Target, the type III secretion negative regulator GrlR: MYEGLWTVEFISEMNRTGKGVIILTKDGRLLGGDSGYYYSGTYNIANDNKISGQVLVIRYNPNAMSVLGDKNNFKLYFTGQIDNLHLSATAKTQEMPQYTMKIIANRKADF

Starting binder, a 63-residue minibinder: SDLERAFFKYLIRYLETIVEEKDEEKREKKLKKALKLFSEFKEADNKERKEKLVEKLAEAINS

In silico complex, binder last:
Amino acid sequence: MYEGLWTVEFISEMNRTGKGVIILTKDGRLLGGDSGYYYSGTYNIANDNKISGQVLVIRYNPNAMSVLGDKNNFKLYFTGQIDNLHLSATAKTQEMPQYTMKIIANRKADF
Amino acid sequence: SDLERAFFKYLIRYLETIVEEKDEEKREKKLKKALKLFSEFKEADNKERKEKLVEKLAEAINS
Repeated sequence: MYEGLWTVEFISEMNRTGKGVIILTKDGRLLGGDSGYYYSGTYNIANDNKISGQVLVIRYNPNAMSVLGDKNNFKLYFTGQIDNLHLSATAKTQEMPQYTMKIIANRKADF
Repeated sequence: SDLERAFFKYLIRYLETIVEEKDEEKREKKLKKALKLFSEFKEADNKERKEKLVEKLAEAINS
């Protein structure tokens, strides 16, 4: 019962932040975006409320800069915890797996 | 692609209107519309259909 609209905040290790919105669907799809990038990916929730997934992040605003640098697209892998109101996760890229980004999300609407 | 980029540009603007919507029933209706349009866009098999979906989404933002 985690499908719905979520607001999300990204926090890098360099204390750079960003905000966006995401939709989680019943069939395990993730989509969303912020003022510069859109996200398309998948998620899975394990029995102990652990969430994991992968997300393709693609620039659509040519003037945008992400918290992860100046790239046209990149793939994030995330793991964390989720309940019916809150999501807390860490994310990494394949290119720089030693750097992490923290994700905090809050549910705003469901079905 | 350019159509995918355009579609998600409008989708994100539409989602922002949902975050700002205080009426719970209106939020739910907008969210269902967003999910329906996203599903139709991913399943569309030609450029013309995708273009119509971008137009529908742009109209939804302005309504």

The site was a largely hydrophobic face of the target's strands and nearby loops. Binder helix 1 lay across target Leu5, Thr7, Val21, Ile23, Gly32, Gly33, Tyr38 and Tyr60, while helix 2 met target Leu5, Ile23, Leu31, Ala109 and Phe111. All structures and binding outcomes were predicted from modeled complexes, and none was measured. The template in each trial was the best design up to that point.

Trial 1. Introducing E28R into the binder greatly raised its predicted affinity. In helix 2, Glu28 had only grazed target Asp110 and Phe111. Arg28 rested against Phe111, and binder Arg27 gained contact with target Ala109. Replacing a negative charge with a positive one probably suited the acidic Asp110. This became the template.

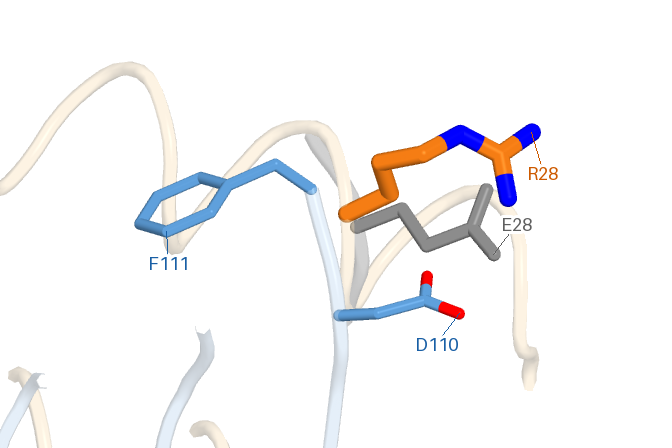
E28R beside target Asp110 and Phe111, with the old side chain gray, the new one orange and target residues blue. Only one of the repeated predictions is pictured each time, with dashes for its possible hydrogen bonds; the description keeps to bonds found in a majority of the models.

Trial 2. E4T+F8L+L31V severely impaired predicted binding. In helix 1, Thr4 lost the glutamate's hydrogen bond to target Tyr38, while Leu8 touched target Tyr38 and Tyr60. In helix 2, Leu31 had reached target Gly4, Leu5, Ile23, Ala109 and Phe111, but the shorter Val31 kept only Phe111. That lost packing was a plausible cause, though the swaps were not separated.

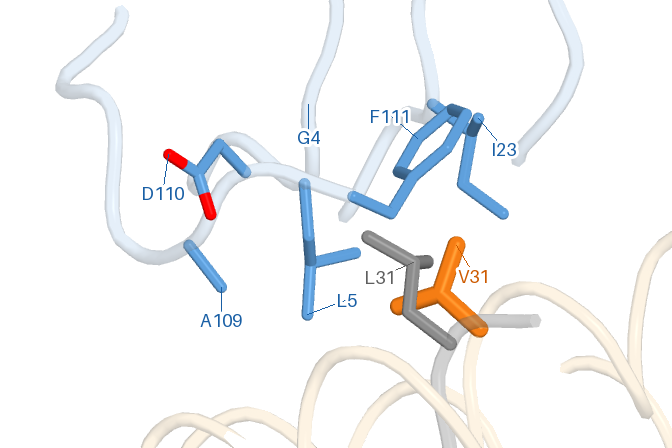
L31V with target Gly4, Leu5, Ile23, Ala109, Asp110 and Phe111.

Trial 3. Predicted binding after L31H deteriorated sharply. The complex could not be modeled with confidence, so the histidine's contacts were unknown. A polar ring was presumably a poor fit for the hydrophobic patch that binder Leu31 had covered.

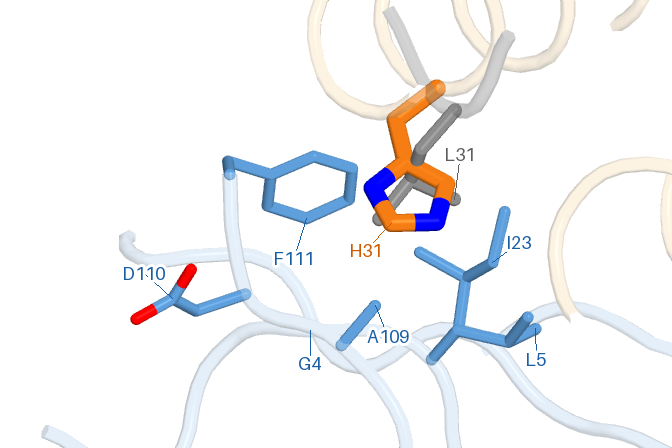
L31H with target Gly4, Leu5, Ile23, Ala109, Asp110 and Phe111.

Trial 4. For the binder carrying I12M+L15I+L35F, computed association was strongly disfavored relative to the template. In helix 1, Met12 kept target Gly33 but lost Gly32 and Asp34, and Ile15 kept Val21 but lost Leu5 and Ile23. In helix 2, Phe35 traded target Ile23 and Phe111 for Arg29 and Leu31. All the new residues were hydrophobic, which suggested that shape mattered too.

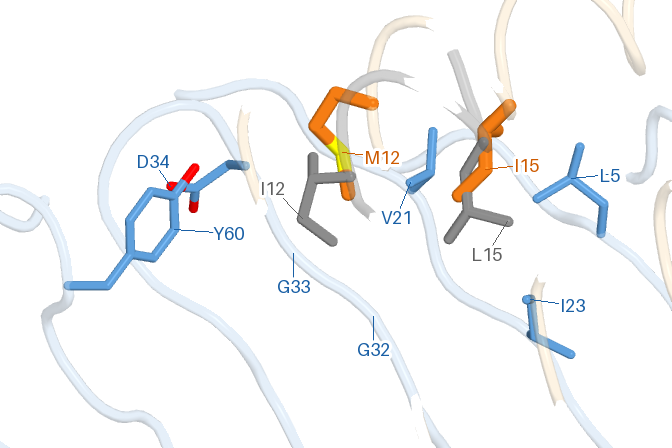
I12M and L15I with target Leu5, Val21, Ile23, Gly32, Gly33, Asp34 and Tyr60.

Trial 5. Following L11W, the complex showed much improved predicted binding. Leu11 in helix 1 had scarcely reached target Leu31. Trp11 spread over target Ile23, Leu31 and Gly32, while binder Ile12 gave up Gly32. The broad indole probably filled space that the glycine left open. This became the template.

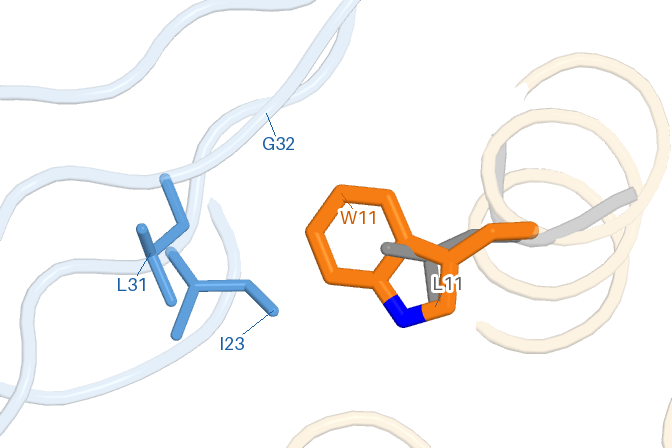
L11W with target Ile23, Leu31 and Gly32.

Trial 6. Introducing R28E+L31I+S39A lowered predicted affinity. On this template, Arg28 had formed a salt bridge with target Asp110 and a hydrogen bond to the Phe111 backbone, and Glu28 made neither. Ile31 retained only target Ile23, and Ala39 lost the serine's faint contact with target Arg29. The charge reversal and the thinner packing could both have contributed.

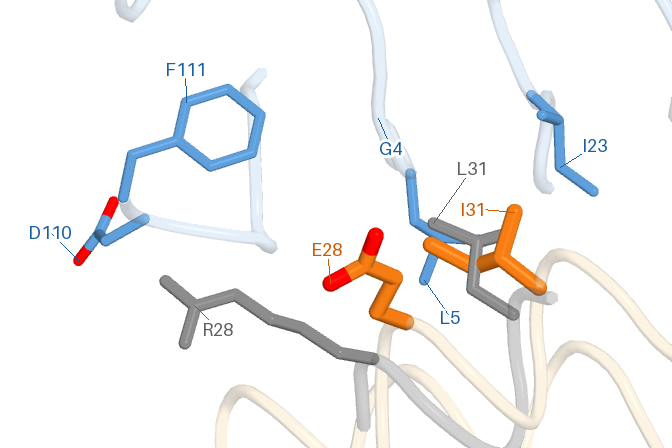
L31I and R28E with target Gly4, Leu5, Ile23, Asp110 and Phe111.

Trial 7. E4T alone left predicted binding about where it was. The hydrogen bond from binder Glu4 to target Tyr38 disappeared, and Thr4 found no lasting partner. The bond thus seemed dispensable, pointing to the other swaps as the trouble in trial 2. The template was unchanged.

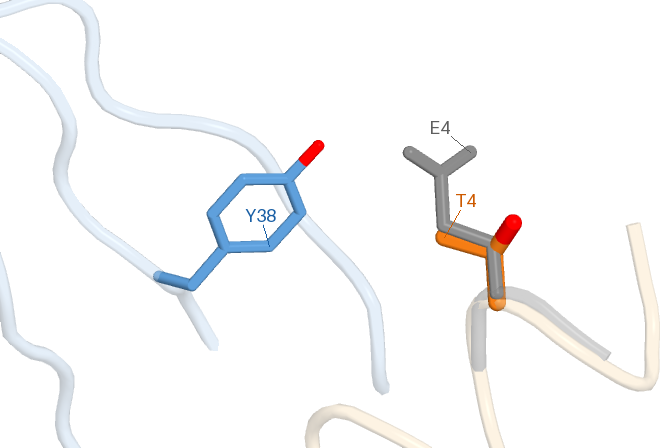
E4T beside target Tyr38.

Trial 8. Predicted binding after I12Q deteriorated. Ile12 had lain against target Gly33, Asp34 and Tyr60. Gln12 hydrogen-bonded to the backbone of Gly33 and Asp34 but left Tyr60, and binder Trp11 and Leu15 both lost target Ile23. The new polar bonds apparently did not repay the lost hydrophobic contact.

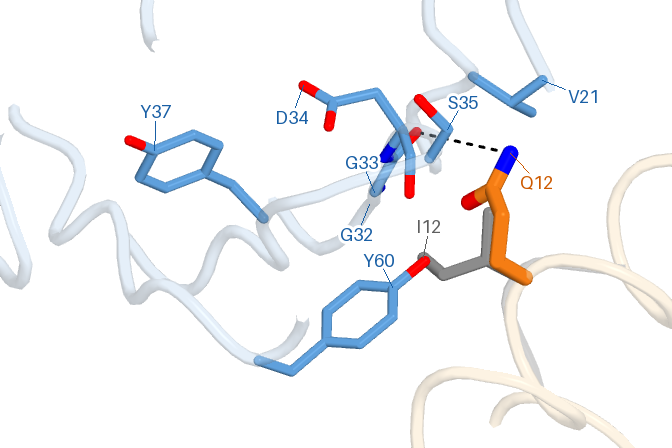
I12Q with target Val21, Gly32, Gly33, Asp34 and Tyr60.

Trial 9. With L15W+V19I+L31M, computed association was on par with the template. Trp15 covered the same target Leu5, Val21 and Ile23 as the leucine. Further along helix 1, Ile19 exchanged target Thr7 for Lys108. Met31 left target Leu5 and Ile23 but reached Ala109 and Asp110, still touching Gly4 and Phe111. Gains and losses may have balanced, and the swaps were not kept.

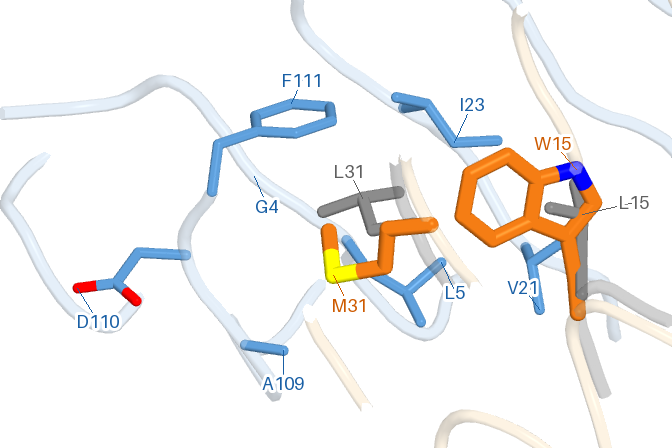
L31M and L15W with target Gly4, Leu5, Val21, Ile23, Ala109, Asp110 and Phe111.

Trial 10. Following L15V, the complex showed impaired predicted binding. Val15 still met target Val21 and Ile23 but fell short of Leu5. Ile15 had also missed Leu5, whereas leucine and tryptophan reached it, so this position seemed to need more reach than a beta-branched residue offered.

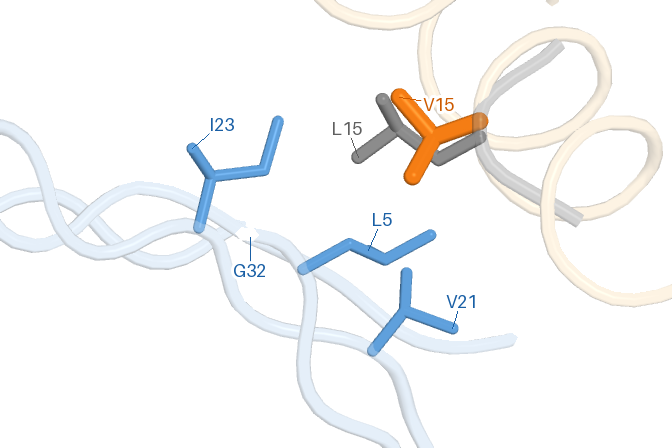
L15V with target Leu5, Val21, Ile23 and Gly32.

Trial 11. Introducing R28W greatly lowered predicted affinity. Trp28 still leaned on target Phe111, but the backbone hydrogen bond and the Asp110 salt bridge were gone. Binder Leu15 and Leu31 also lost target Leu5. Together with the glutamate results, this implied that arginine's charge and hydrogen bonding counted for more than bulk.

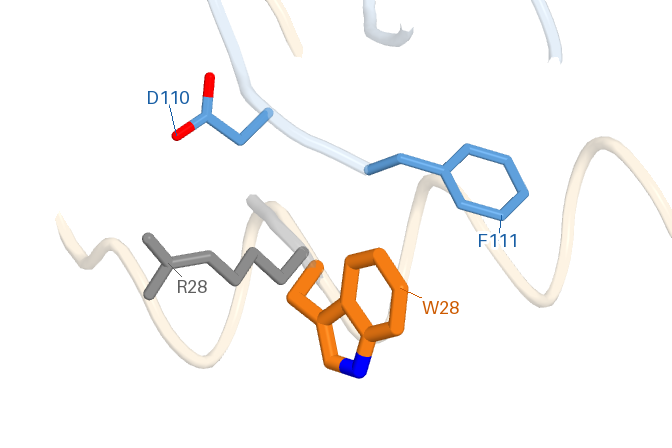
R28W beside target Asp110 and Phe111.

Trial 12. F38Y improved predicted binding. This helix 2 residue sat against target Leu31 both before and after the added hydroxyl, so the contacts did not explain the gain. The design became the template.

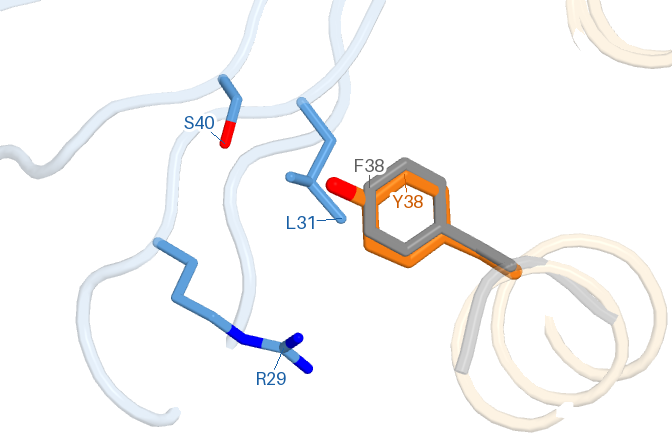
F38Y with target Arg29, Leu31 and Ser40.

Trial 13. Predicted binding after I12G deteriorated steeply. Ile12 had touched target Gly33, Asp34, Tyr38 and Tyr60, and Gly12 held none of them. The swap probably left a gap in the interface, and glycine may also have loosened helix 1.

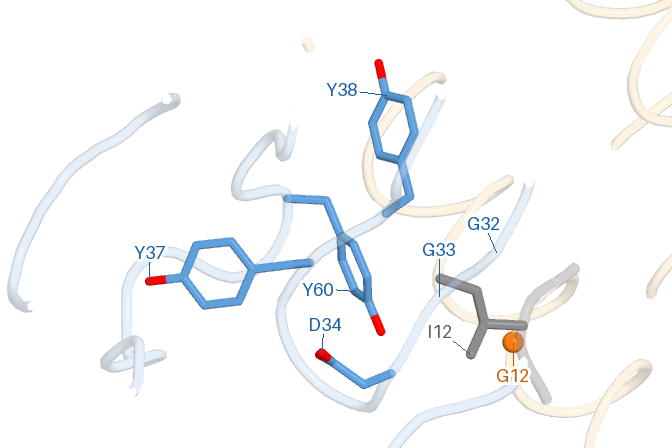
I12G with target Gly32, Gly33, Asp34, Tyr38 and Tyr60.

Trial 14. For the binder carrying R5Y, computed association was comparable to the template's. Near the start of helix 1, Arg5 had rested on target Tyr60, and Tyr5 extended that contact to Asn61 and Pro62. Covering more of this loop seemed to add little, and the swap was not kept.

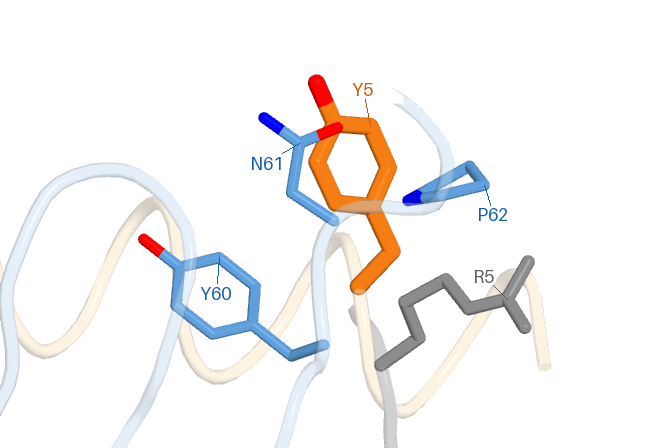
R5Y with target Tyr60, Asn61 and Pro62.

Trial 15. Following K9Y, the complex showed essentially unchanged predicted binding. One helical turn beyond position 5, Lys9 and Tyr9 each lay against target Tyr60. The lysine's carbon chain apparently served as well as a ring, and it stayed.

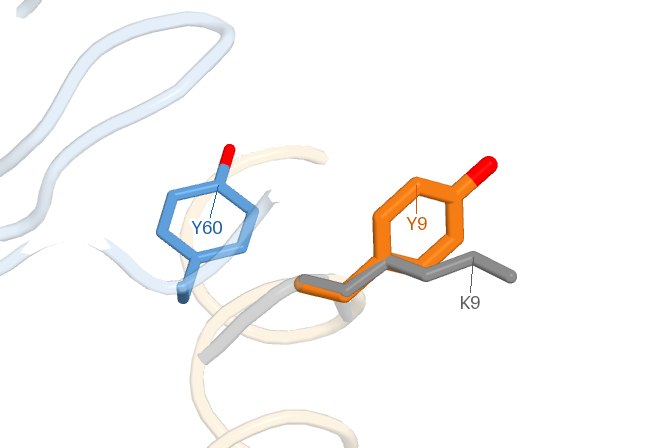
K9Y beside target Tyr60.

Trial 16. Introducing E4T+R5N+S39D raised predicted affinity. Thr4 only brushed target Tyr38. Asn5 stayed against target Tyr60 and added a hydrogen bond to its backbone. In helix 2, Asp39 formed a salt bridge with target Arg29, which the serine had hardly touched. Since E4T had been neutral on an earlier template, the new polar contacts were the likelier source, though neither was tested alone. All three swaps entered the template.

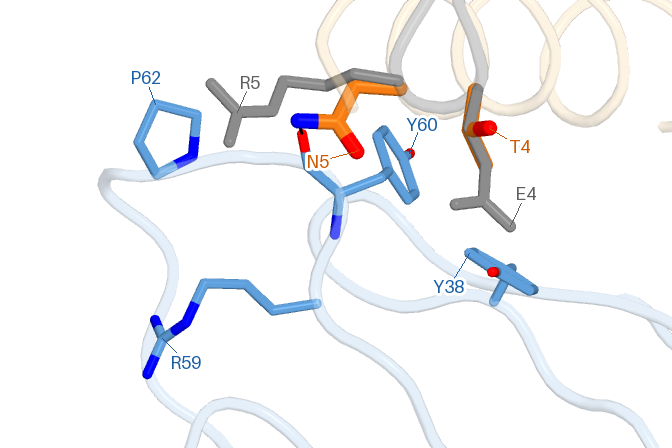
R5N and E4T with target Tyr38, Arg59, Tyr60 and Pro62.

Trial 17. I12Y did not appreciably move predicted binding. Tyr12 kept target Gly33 and Asp34 but traded Tyr38 and Tyr60 for Gly20, Val21 and Ser35. Unlike glutamine or glycine, the ring seemed to find enough new surface to offset what it left. Ile12 was retained.

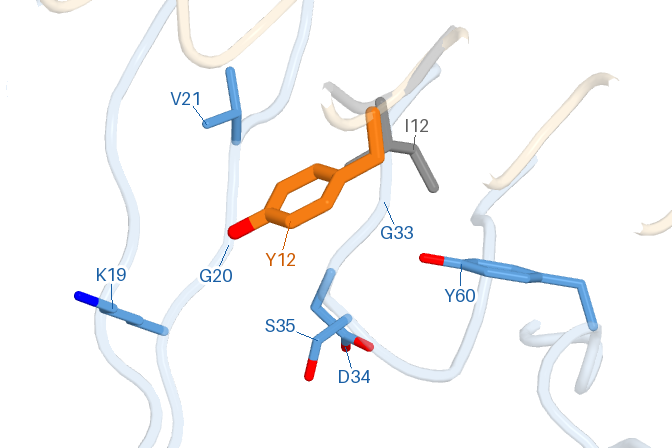
I12Y with target Gly20, Val21, Gly33, Asp34, Ser35 and Tyr60.

Trial 18. Predicted binding after R27K+R28E+L31F deteriorated greatly. Lys27 preserved the arginine's hydrogen bond to the target Lys108 backbone. Glu28 lost the salt bridge to target Asp110. Phe31 kept Gly4, Leu5, Ile23 and Phe111 but lost Ala109 and Asp110, and binder Lys32 and Leu35 came away from target Phe111. The charge reversal was a likely contributor given trial 1, but the other swaps could not be cleared.

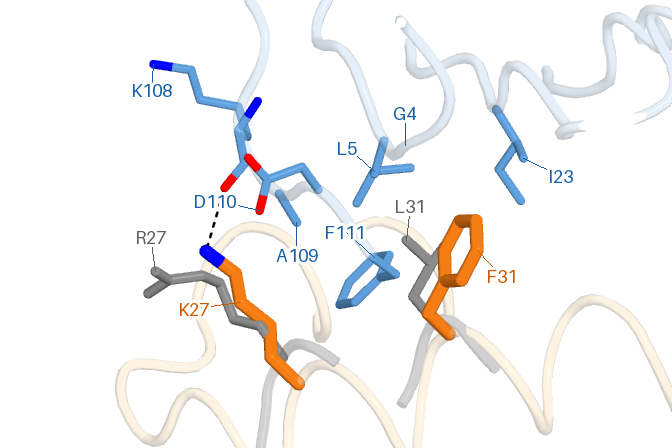
L31F and R27K with target Gly4, Leu5, Ile23, Lys108, Ala109, Asp110 and Phe111.

The best design was that of trial 16, carrying E4T+R5N+L11W+E28R+F38Y+S39D. Its interface was modeled with confidence, and it was predicted to bind far better than the starting binder.

Final binder: SDLTNAFFKYWIRYLETIVEEKDEEKRRKKLKKALKLYDEFKEADNKERKEKLVEKLAEAINS

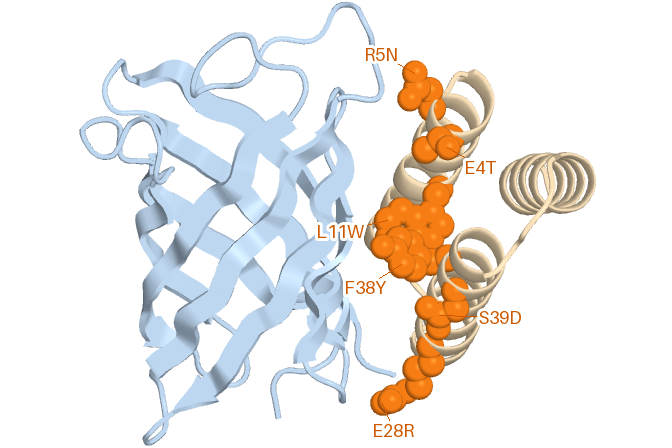
The final complex, with the target pale blue, the binder pale orange and side chains that differ from the start as orange spheres.

The predictions favored a well-filled hydrophobic center with matched charges at its edges. On binder helix 1, that meant tryptophan at 11 over target Ile23, Leu31 and Gly32, isoleucine or tyrosine at 12 over Gly33 and Asp34, and a residue at 15 long enough to reach Leu5, such as leucine. On helix 2, they favored arginine at 28 beside target Asp110 and Phe111, leucine at 31 between Leu5, Ile23 and Phe111, and tyrosine at 38 against target Leu31. Tryptophan at 15 and methionine at 31 were tolerated within one combination. Asparagine at 5 by the target Tyr60 backbone and aspartate at 39 opposite target Arg29 were favored as part of another, while positions 4, 5 and 9 each accepted a substitution with little predicted effect.

The swaps to avoid, by these predictions, were glutamate or tryptophan at binder position 28, glycine or glutamine at 12, valine at 15 and histidine at 31. Valine, isoleucine and phenylalanine at 31 were also suspect, although they appeared only alongside other swaps.